Engineer: The target is the YbjN domain-containing protein from Corynebacterium diphtheriae.

Target sequence: MNKLTIAPTWNISTIEEILTDENLKFVRTDQCITTGFINQSITIQKMEHMVYMGSAWRATLALDEAAQLLAVCNEWNKTTLLPCVSFHEESDNLLHVTTQRSFDTSAGVSFNQLGAFTVSTIDSFVGVWNHFDSQFPHRVTWENQ

Starting binder sequence: SNRRFSNAKDLLEYYLDELRDFAEEVEDEEEKEAVKEAIRIIEEALAEGKDAEEVLRQIYRRFKSEKILQNFLFLIFSSARDNNQ

In silico complex, binder last:
């Protein structure tokens, strides 16, 4: 397989190869790959014209922490190019912090392009969630339990 | 059903076999040595009868900067959640 050749289609199995090359284990369900680290989950999906990578911070916040969370998210988004973060309330009545990135594949894609996108995106997710761990140390419960 | 402690130990023992295979496959010597050290810590702690959750916290604290081992911990916790269904 030529890793530089741009092909009009790609297979989610290419992401599996990239993750394996990075010594990262994962679970594949159909066209969705789940992986992560202790402080985050990462989902990778093939979509019609893109590869999508989403991530959720493991910690959650109470609703009365929303002002502090907004300030942290805004400062990150103002001072850091990638990735952009946002938060939302879920049915558990907790605030969940998420990010995502995608890469347009409509003009075709090579193995090296998918590799570069996947690795740099994972590195950016590691960066942002390590920052959030430091900003909300009282929510990093897996360290002390 | 409360499977927290039993499942954590069973999953850790299962993934210990995965770690051993992984240590043989990793090409980077620094990563390989980190995985081998984690294996030794897990084996010693289990032989001493330590709680599986205590062992996982020890690995987390010792290997905070090692993506491979933080990824390993993610798999354990994800598998434990799937077993609750």
């Amino acid at each position: 397989m030529n890793k530089l050749t741009i092909a009009p289609t790609w297979n989610i199995s290419t992401i599996e190869e990239i993750l394996t090359d990075e010594n990262l284990k994962f679970v594949r369900t159909d066209q969705c790959i789940t992986t992560g680290f202790i402080n985050q989950s990462i989902t990778i999906q093939k979509m019609e014209h893109m590869v999508y990578m989403g991530s959720a911070w493991r910690a959650t916040l109470a609703l009365d922490e929303a002002a502090q969370l907004l300030a942290v998210c805004n400062e990150w988004n103002k001072t850091t190019l990638l990735p952009c973060v946002s938060f939302h309330e879920e049915s558990d009545n907790l605030l969940h912090v998420t990010t995502q990135r995608s890469f347009d594949t409509s003009a075709g894609v090579s193995f090296n392009q998918l590799g570069a996108f996947t690795v740099s995106t994972i590195d950016s997710f590691v960066g942002v969630w390590n920052h959030f761990d430091s900003q909300f140390p009282h929510r990093v419960t897996w360290e002390n339990q | 059903s409360n499977r927290r402690f039993s499942n954590a130990k069973d999953l850790l023992e299962y993934y210990l076999d995965e770690l051993r295979d992984f240590a043989e496959e990793v090409e980077d010597e620094e990563e390989k040595e980190a995985v081998k050290e984690a294996i030794r810590i897990i084996e010693e702690a289990l032989a001493e009868g330590k709680d599986a959750e205590e062992v996982l916290r020890q690995i987390y604290r010792r290997f905070k900067s090692e993506k491979i081992l933080q990824n390993f911990l993610f798999l354990i916790f994800s598998s434990a959640r799937d077993n609750n269904q």

Analyst: All structures and outcomes here are computed predictions, not measurements.

Engineer: The first round mutates the binder's phenylalanine 72 to tyrosine and phenylalanine 74 to tyrosine. Gain or loss for binding?

Analyst: A predicted gain, making this the incumbent. Both sit in the binder's fourth helix. Position 72, previously without steady contact, now rests against target Lys25. Tyr74 keeps its ring on the target strand at Thr35, Gly36 and Phe37 and adds a hydrogen bond to the Thr35 backbone. Tyrosine may suit this surface by combining flat packing with a polar tip.

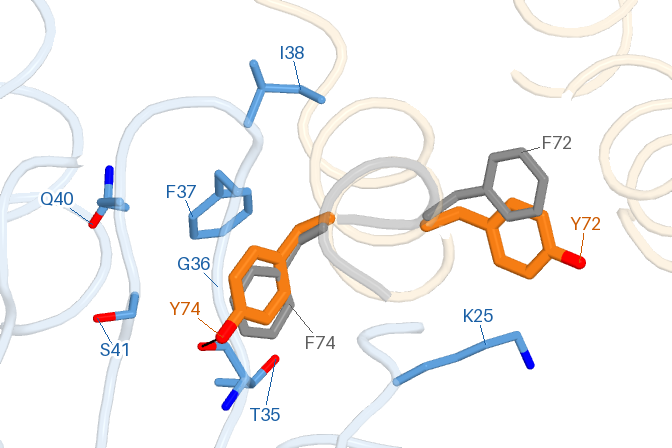
Binder positions 72 and 74 as phenylalanine (old, gray) and tyrosine (new, orange), with target residues including Lys25, Thr35 and Phe37 in blue. Throughout, dashed lines are the polar contacts of just the one model drawn; some don't hold up in repeat predictions, and the text doesn't count them.

Engineer: Does leucine 73 to serine with tyrosine 74 to isoleucine outperform the incumbent?

Analyst: No, it is predicted to underperform badly, with no reliable placement on the target. Serine offers little to replace Leu73's hydrophobic contact with target Ile38, and branched isoleucine probably cannot cover the strand as a ring does.

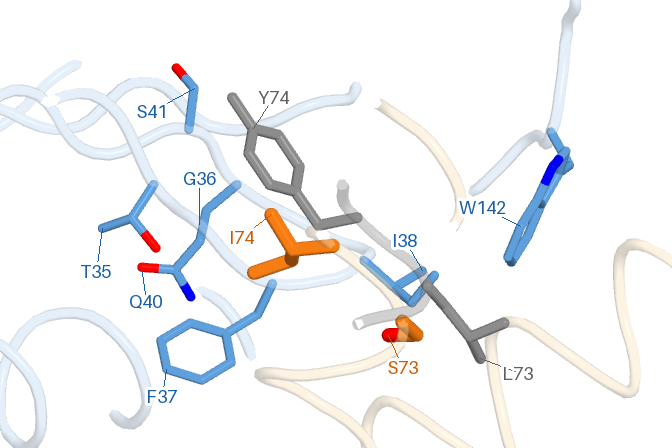
Leucine 73 to serine and tyrosine 74 to isoleucine, overlaid on the earlier pose near target Thr35, Phe37 and Ile38.

Engineer: Phenylalanine 5 to lysine, glutamate 53 to valine and glutamine 70 to leucine would impair recognition. True?

Analyst: True, severely so in the prediction. Leu70 preserves glutamine's contacts with target Phe37 and Ile38, and position 5 makes no steady contact either way. Val53, in the third helix, touches target Glu143 but loses glutamate's hydrogen bond to the Trp142 backbone, which may contribute.

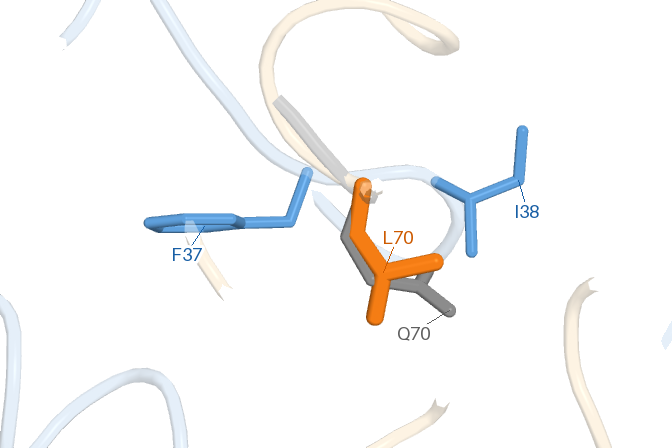
Glutamine 70 to leucine beside target Phe37 and Ile38.

Engineer: With leucine 11 to alanine, leucine 56 to phenylalanine and lysine 67 to arginine, does the binder hold on more tightly?

Analyst: Seemingly not; its predicted grip loosens. Arg67 retains lysine's packing on target Phe37 and salt bridge to Asp123, while residue 56 shifts from target Trp142 to Ile38. Ala11, off the interface, may weaken the binder's own packing.

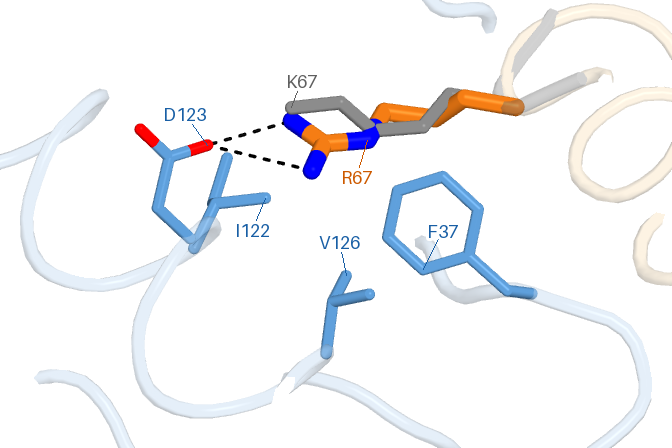
Lysine 67 to arginine near target Phe37 and Asp123.

Engineer: Do arginine 57 to glutamate, arginine 61 to lysine and glutamine 70 to asparagine weaken the interaction?

Analyst: No, it is predicted to tighten, and this becomes the incumbent. The shorter Asn70 still touches target Phe37 and hydrogen bonds to the Ile38 backbone. Glu57 gives up arginine's bond to the target's Val140 backbone and only grazes Trp142; position 61 remains out of contact. Binder Lys64 gains a salt bridge to target Asp133, a possible source of the improvement.

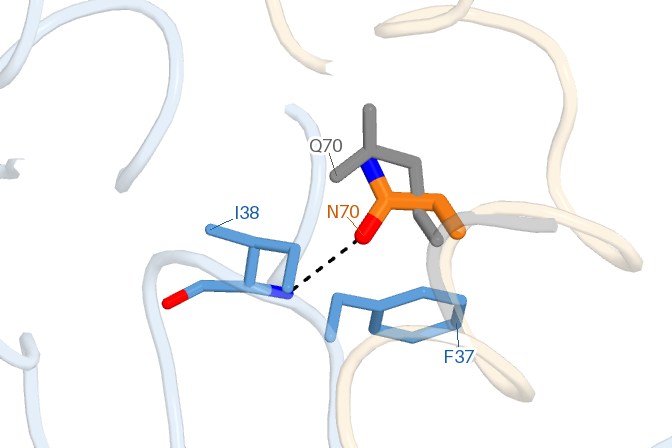
Glutamine 70 to asparagine beside target Phe37 and Ile38.

Engineer: Is binding enhanced by glutamate 57 to leucine, tyrosine 60 to alanine and phenylalanine 77 to tyrosine?

Analyst: No, predicted binding is essentially unaltered, so the incumbent stays. Ala60 keeps target Ile38 but loses Trp142 and the hydrogen bond to Asp133. Leu57 now packs against target Val140 and Trp142, and Tyr77 hydrogen bonds to the Trp142 backbone, perhaps compensating.

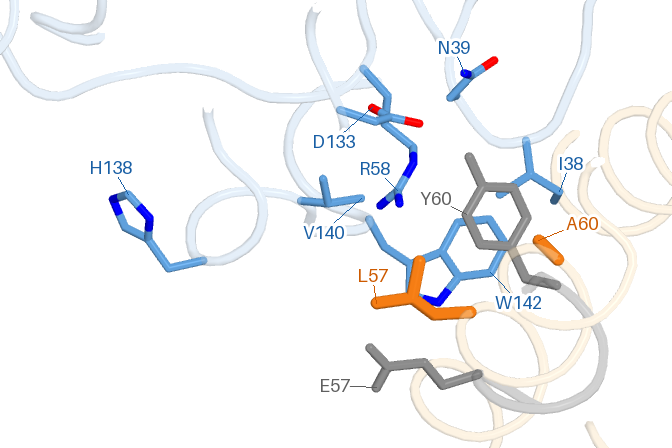
Tyrosine 60 to alanine and glutamate 57 to leucine near target Ile38, Asp133, Val140 and Trp142.

Engineer: Alanine 45 to glycine, phenylalanine 63 to valine and phenylalanine 77 to tyrosine: gain or loss?

Analyst: A large predicted loss, without a trustworthy pose. Neither Ala45 nor Phe63 steadily touched the target, and Tyr77 was just tolerated in other company. A flexible glycine in the second helix and a smaller side chain in the third may destabilize the fold.

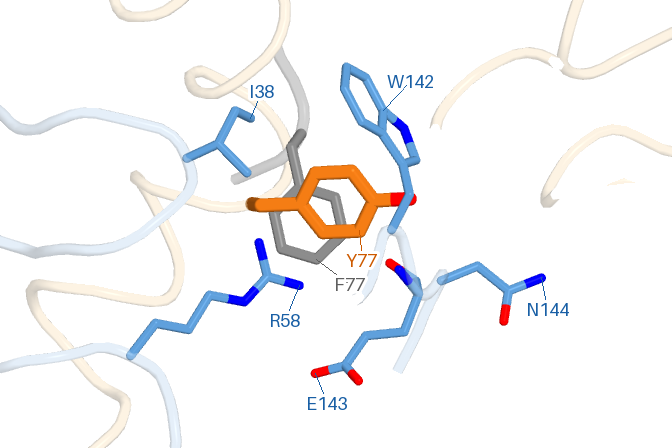
Phenylalanine 77 to tyrosine, overlaid on the earlier pose near target Ile38, Arg58 and Trp142.

Engineer: Does phenylalanine 22 to leucine with asparagine 70 to tryptophan outperform the incumbent?

Analyst: No, it is predicted to fall far short, and its placement is uncertain. Phe22 only brushed target Lys25, whereas Asn70 lay against target Phe37 and Ile38, where tryptophan may be too bulky.

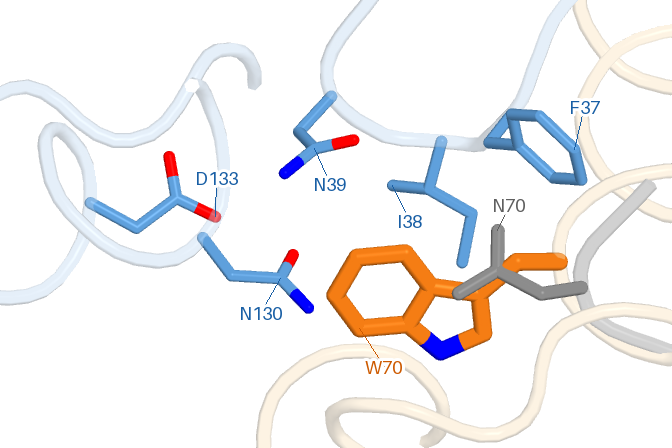
Asparagine 70 to tryptophan near target Phe37, Ile38 and Asn39.

Engineer: Glutamate 57 to arginine, tyrosine 60 to leucine and tyrosine 74 to arginine would impair recognition. True?

Analyst: True, the predicted damage is large, and no dependable pose emerges. Arg57 was present in earlier designs that docked, so suspicion falls on losing the rings: Tyr60 against target Ile38 and Trp142, and Tyr74 along the target strand.

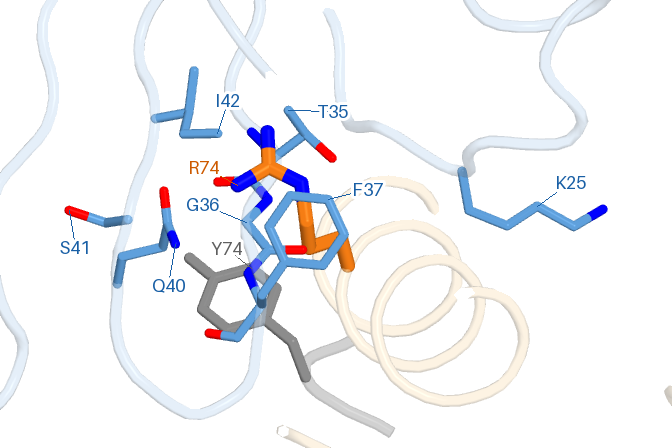
Tyrosine 74 to arginine, overlaid on the earlier pose near target Thr35, Gly36 and Phe37.

Engineer: Do lysine 64 to asparagine, tyrosine 74 to glutamine and leucine 75 to glutamine give a tighter hold?

Analyst: Seemingly not; the modelled grip loosens greatly, leaving the pose unresolved. Neutral asparagine cannot keep Lys64's salt bridge to target Asp133, and polar glutamines probably replace the packing on target Phe37 and Lys25 poorly.

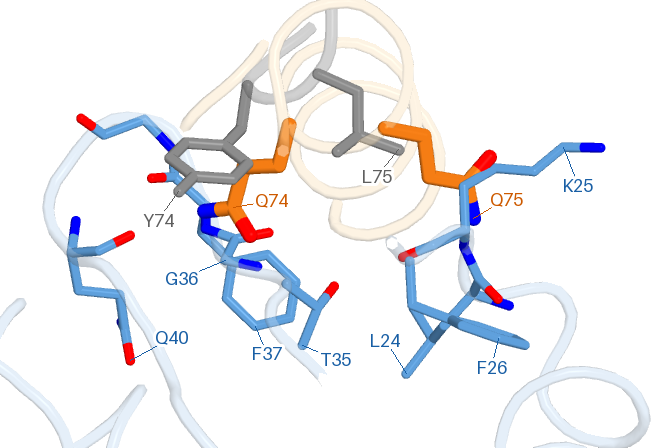
Tyrosine 74 and leucine 75 to glutamine, overlaid on the earlier pose near target Lys25, Thr35 and Phe37.

Engineer: Do glutamate 44 to lysine, leucine 75 to phenylalanine and phenylalanine 77 to tyrosine weaken the interaction?

Analyst: No, it tightens in the prediction, giving a new incumbent. Leu75 touched only target Lys25; phenylalanine also reaches Phe26 and Thr35. Position 77 goes from skimming target Trp142 to packing against it, Ile38 and Arg58. Position 44 stays off the interface. Broader aromatic coverage plausibly helps, though no mutation can be credited alone.

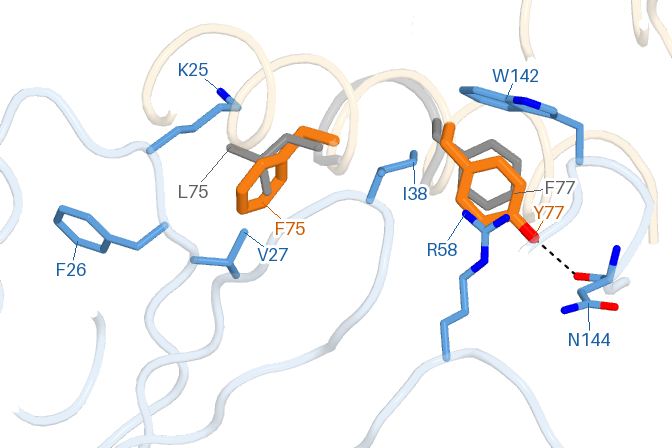
Leucine 75 to phenylalanine and phenylalanine 77 to tyrosine near target Lys25, Phe26, Ile38, Arg58 and Trp142.

Engineer: Is binding enhanced by glutamate 66 to alanine with leucine 69 to valine?

Analyst: No, predicted binding is greatly diminished. Neither position steadily touches the target before or after, so contacts do not explain it. Valine, a poorer helix former, might unsettle the start of the fourth helix.

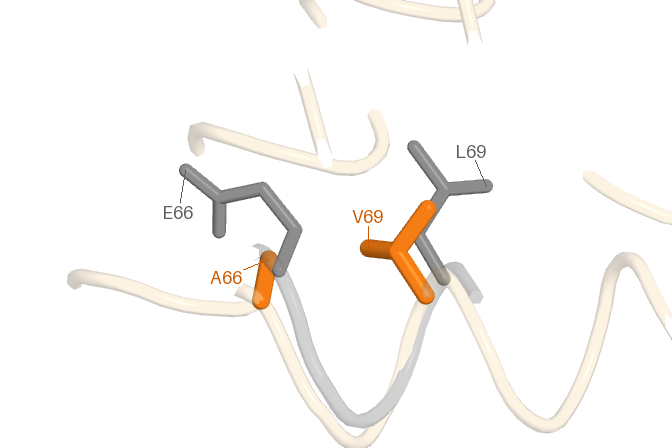
Glutamate 66 to alanine and leucine 69 to valine, with no target residue close enough to draw.

Engineer: Phenylalanine 5 to lysine, aspartate 21 to glutamate and tyrosine 60 to alanine: gain or loss?

Analyst: A predicted loss. Positions 5 and 21 remain off the interface. Ala60 still touches target Ile38 and Trp142 but cannot hydrogen bond to Asp133, and binder Tyr15 loses contact with target Trp142.

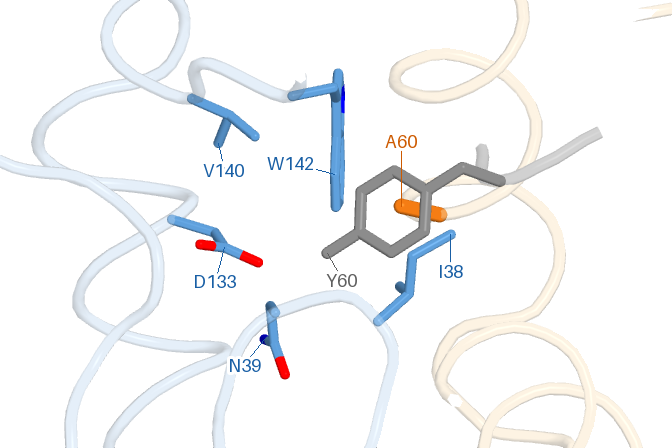
Tyrosine 60 to alanine near target Ile38, Asp133 and Trp142.

Engineer: Does valine 26 to threonine with glutamate 57 to leucine outperform the incumbent?

Analyst: No, it is predicted to underperform greatly. Glu57 by now hydrogen bonds to target Trp142; leucine merely grazes it and Val140. Binder Lys64 also loses its bridge to target Asp133. Leu57 was tolerated earlier, so its surroundings may matter, or the loop mutation at 26, despite making no steady contact.

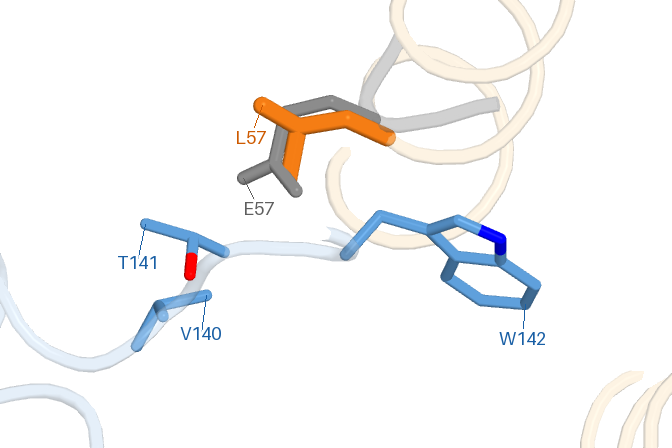
Glutamate 57 to leucine beside target Val140, Thr141 and Trp142.

Engineer: Tyrosine 60 to alanine, isoleucine 76 to alanine and asparagine 83 to alanine would impair recognition. True?

Analyst: True, and the predicted drop is large. The bond from position 60 to target Asp133 disappears, as do binder Tyr15's packing and Leu56's hydrogen bond with target Trp142. Positions 76 and 83 make no steady contact, though Ile76 may brace the fourth helix.

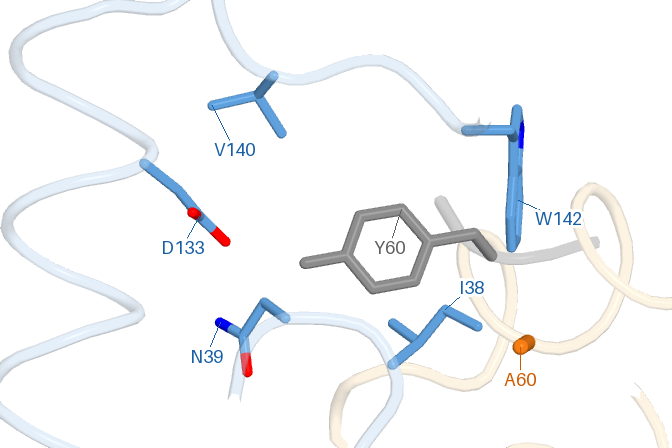
Tyrosine 60 to alanine beside target Ile38, Asn39, Asp133 and Trp142.

Engineer: Does tyrosine 14 to aspartate with serine 78 to glutamate hold on more tightly?

Analyst: Seemingly not; the computed grip loosens. Neither position contacts the target steadily, yet binder Tyr15 and Leu56 lose interactions with target Trp142, and Lys64 its salt bridge. The added negative charges may disturb these indirectly.

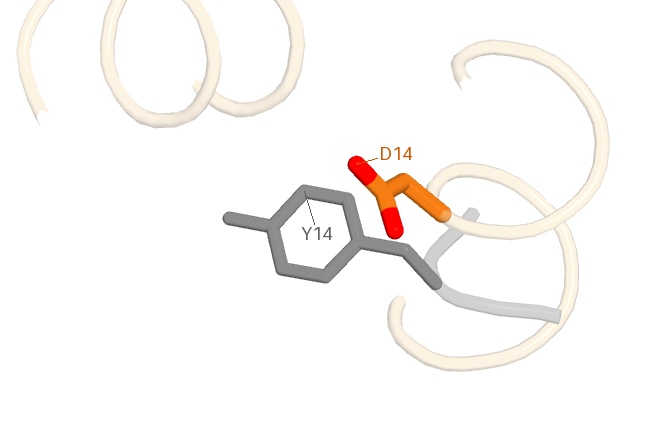
Tyrosine 14 to aspartate, with no target residue close enough to draw.

Engineer: Do arginine 20 to lysine and tyrosine 60 to alanine weaken the interaction?

Analyst: Yes, the prediction weakens. Ala60 retains target Ile38 but loses Trp142 and Asp133. The mutation at 20 is conservative and off the interface, so the missing tyrosine is the likelier cause.

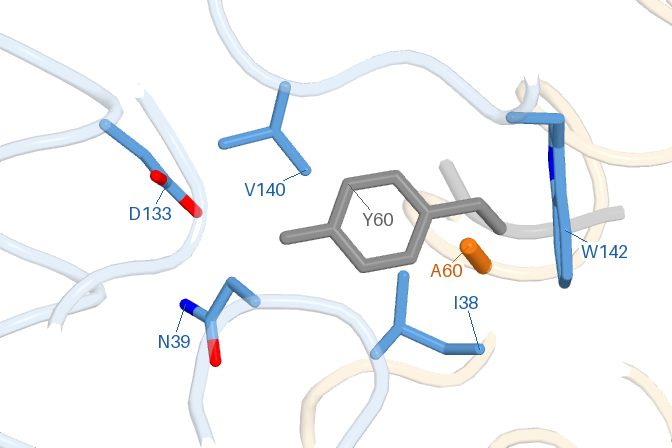
Tyrosine 60 to alanine among target Ile38, Asp133, Val140 and Trp142.

Engineer: Is binding enhanced by tyrosine 60 to phenylalanine with asparagine 71 to histidine?

Analyst: No, it is sharply diminished in the prediction, with no credible pose. Phenylalanine lacks the hydroxyl for target Asp133. Asn71 hydrogen bonded to target Thr35 and the backbones of Lys25 and Gly36, an arrangement that histidine's larger ring probably cannot reproduce.

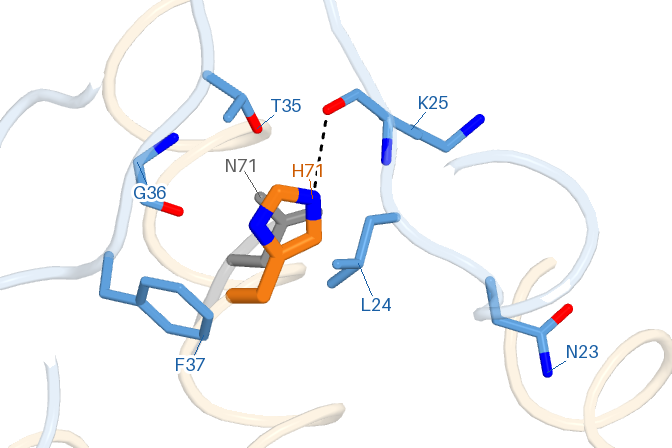
Asparagine 71 to histidine near target Lys25, Thr35 and Gly36.

Engineer: Which design is best overall?

Analyst: The one from round eleven, carrying the mutations of rounds one and five as well. It is predicted to bind far better than the start, with a confidently modelled interface.

Final sequence: SNRRFSNAKDLLEYYLDELRDFAEEVEDEEEKEAVKEAIRIIEKALAEGKDAEEVLEQIYKRFKSEKILNNYLYFIYSSARDNNQ

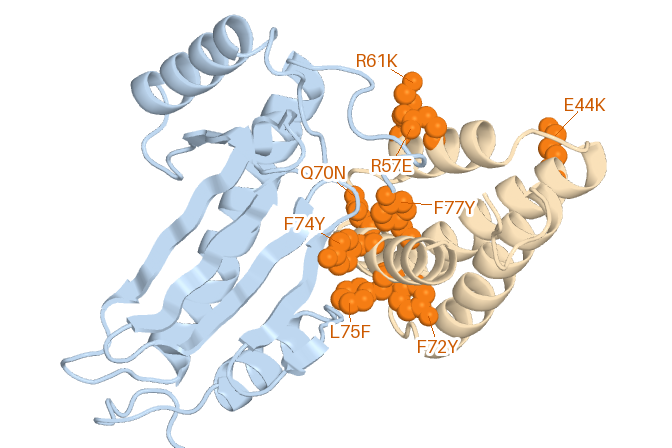
The final complex, with the target pale blue, the binder pale orange and side chains differing from the start as orange spheres.

Engineer: What does this target want from a binder?

Analyst: The predictions favor an aromatic-rich fourth helix: Tyr72 on target Lys25, Tyr74 along Thr35 to Phe37, Phe75 reaching Phe26, and Tyr77 against Ile38, Arg58 and Trp142. They favor compact amides at binder positions 70 and 71 to hydrogen bond with the target backbone. Binder Tyr60 links target Ile38, Trp142 and Asp133, Glu57 bonds to Trp142, and Lys64 and Lys67 pair with target Asp133 and Asp123.

They disfavor nonaromatic residues at binder position 74, bulky rings at 70 or 71, and usually alanine at 60. Shrinking hydrophobic residues off the interface also looks risky. Every mutation came with others, so these preferences remain inferences.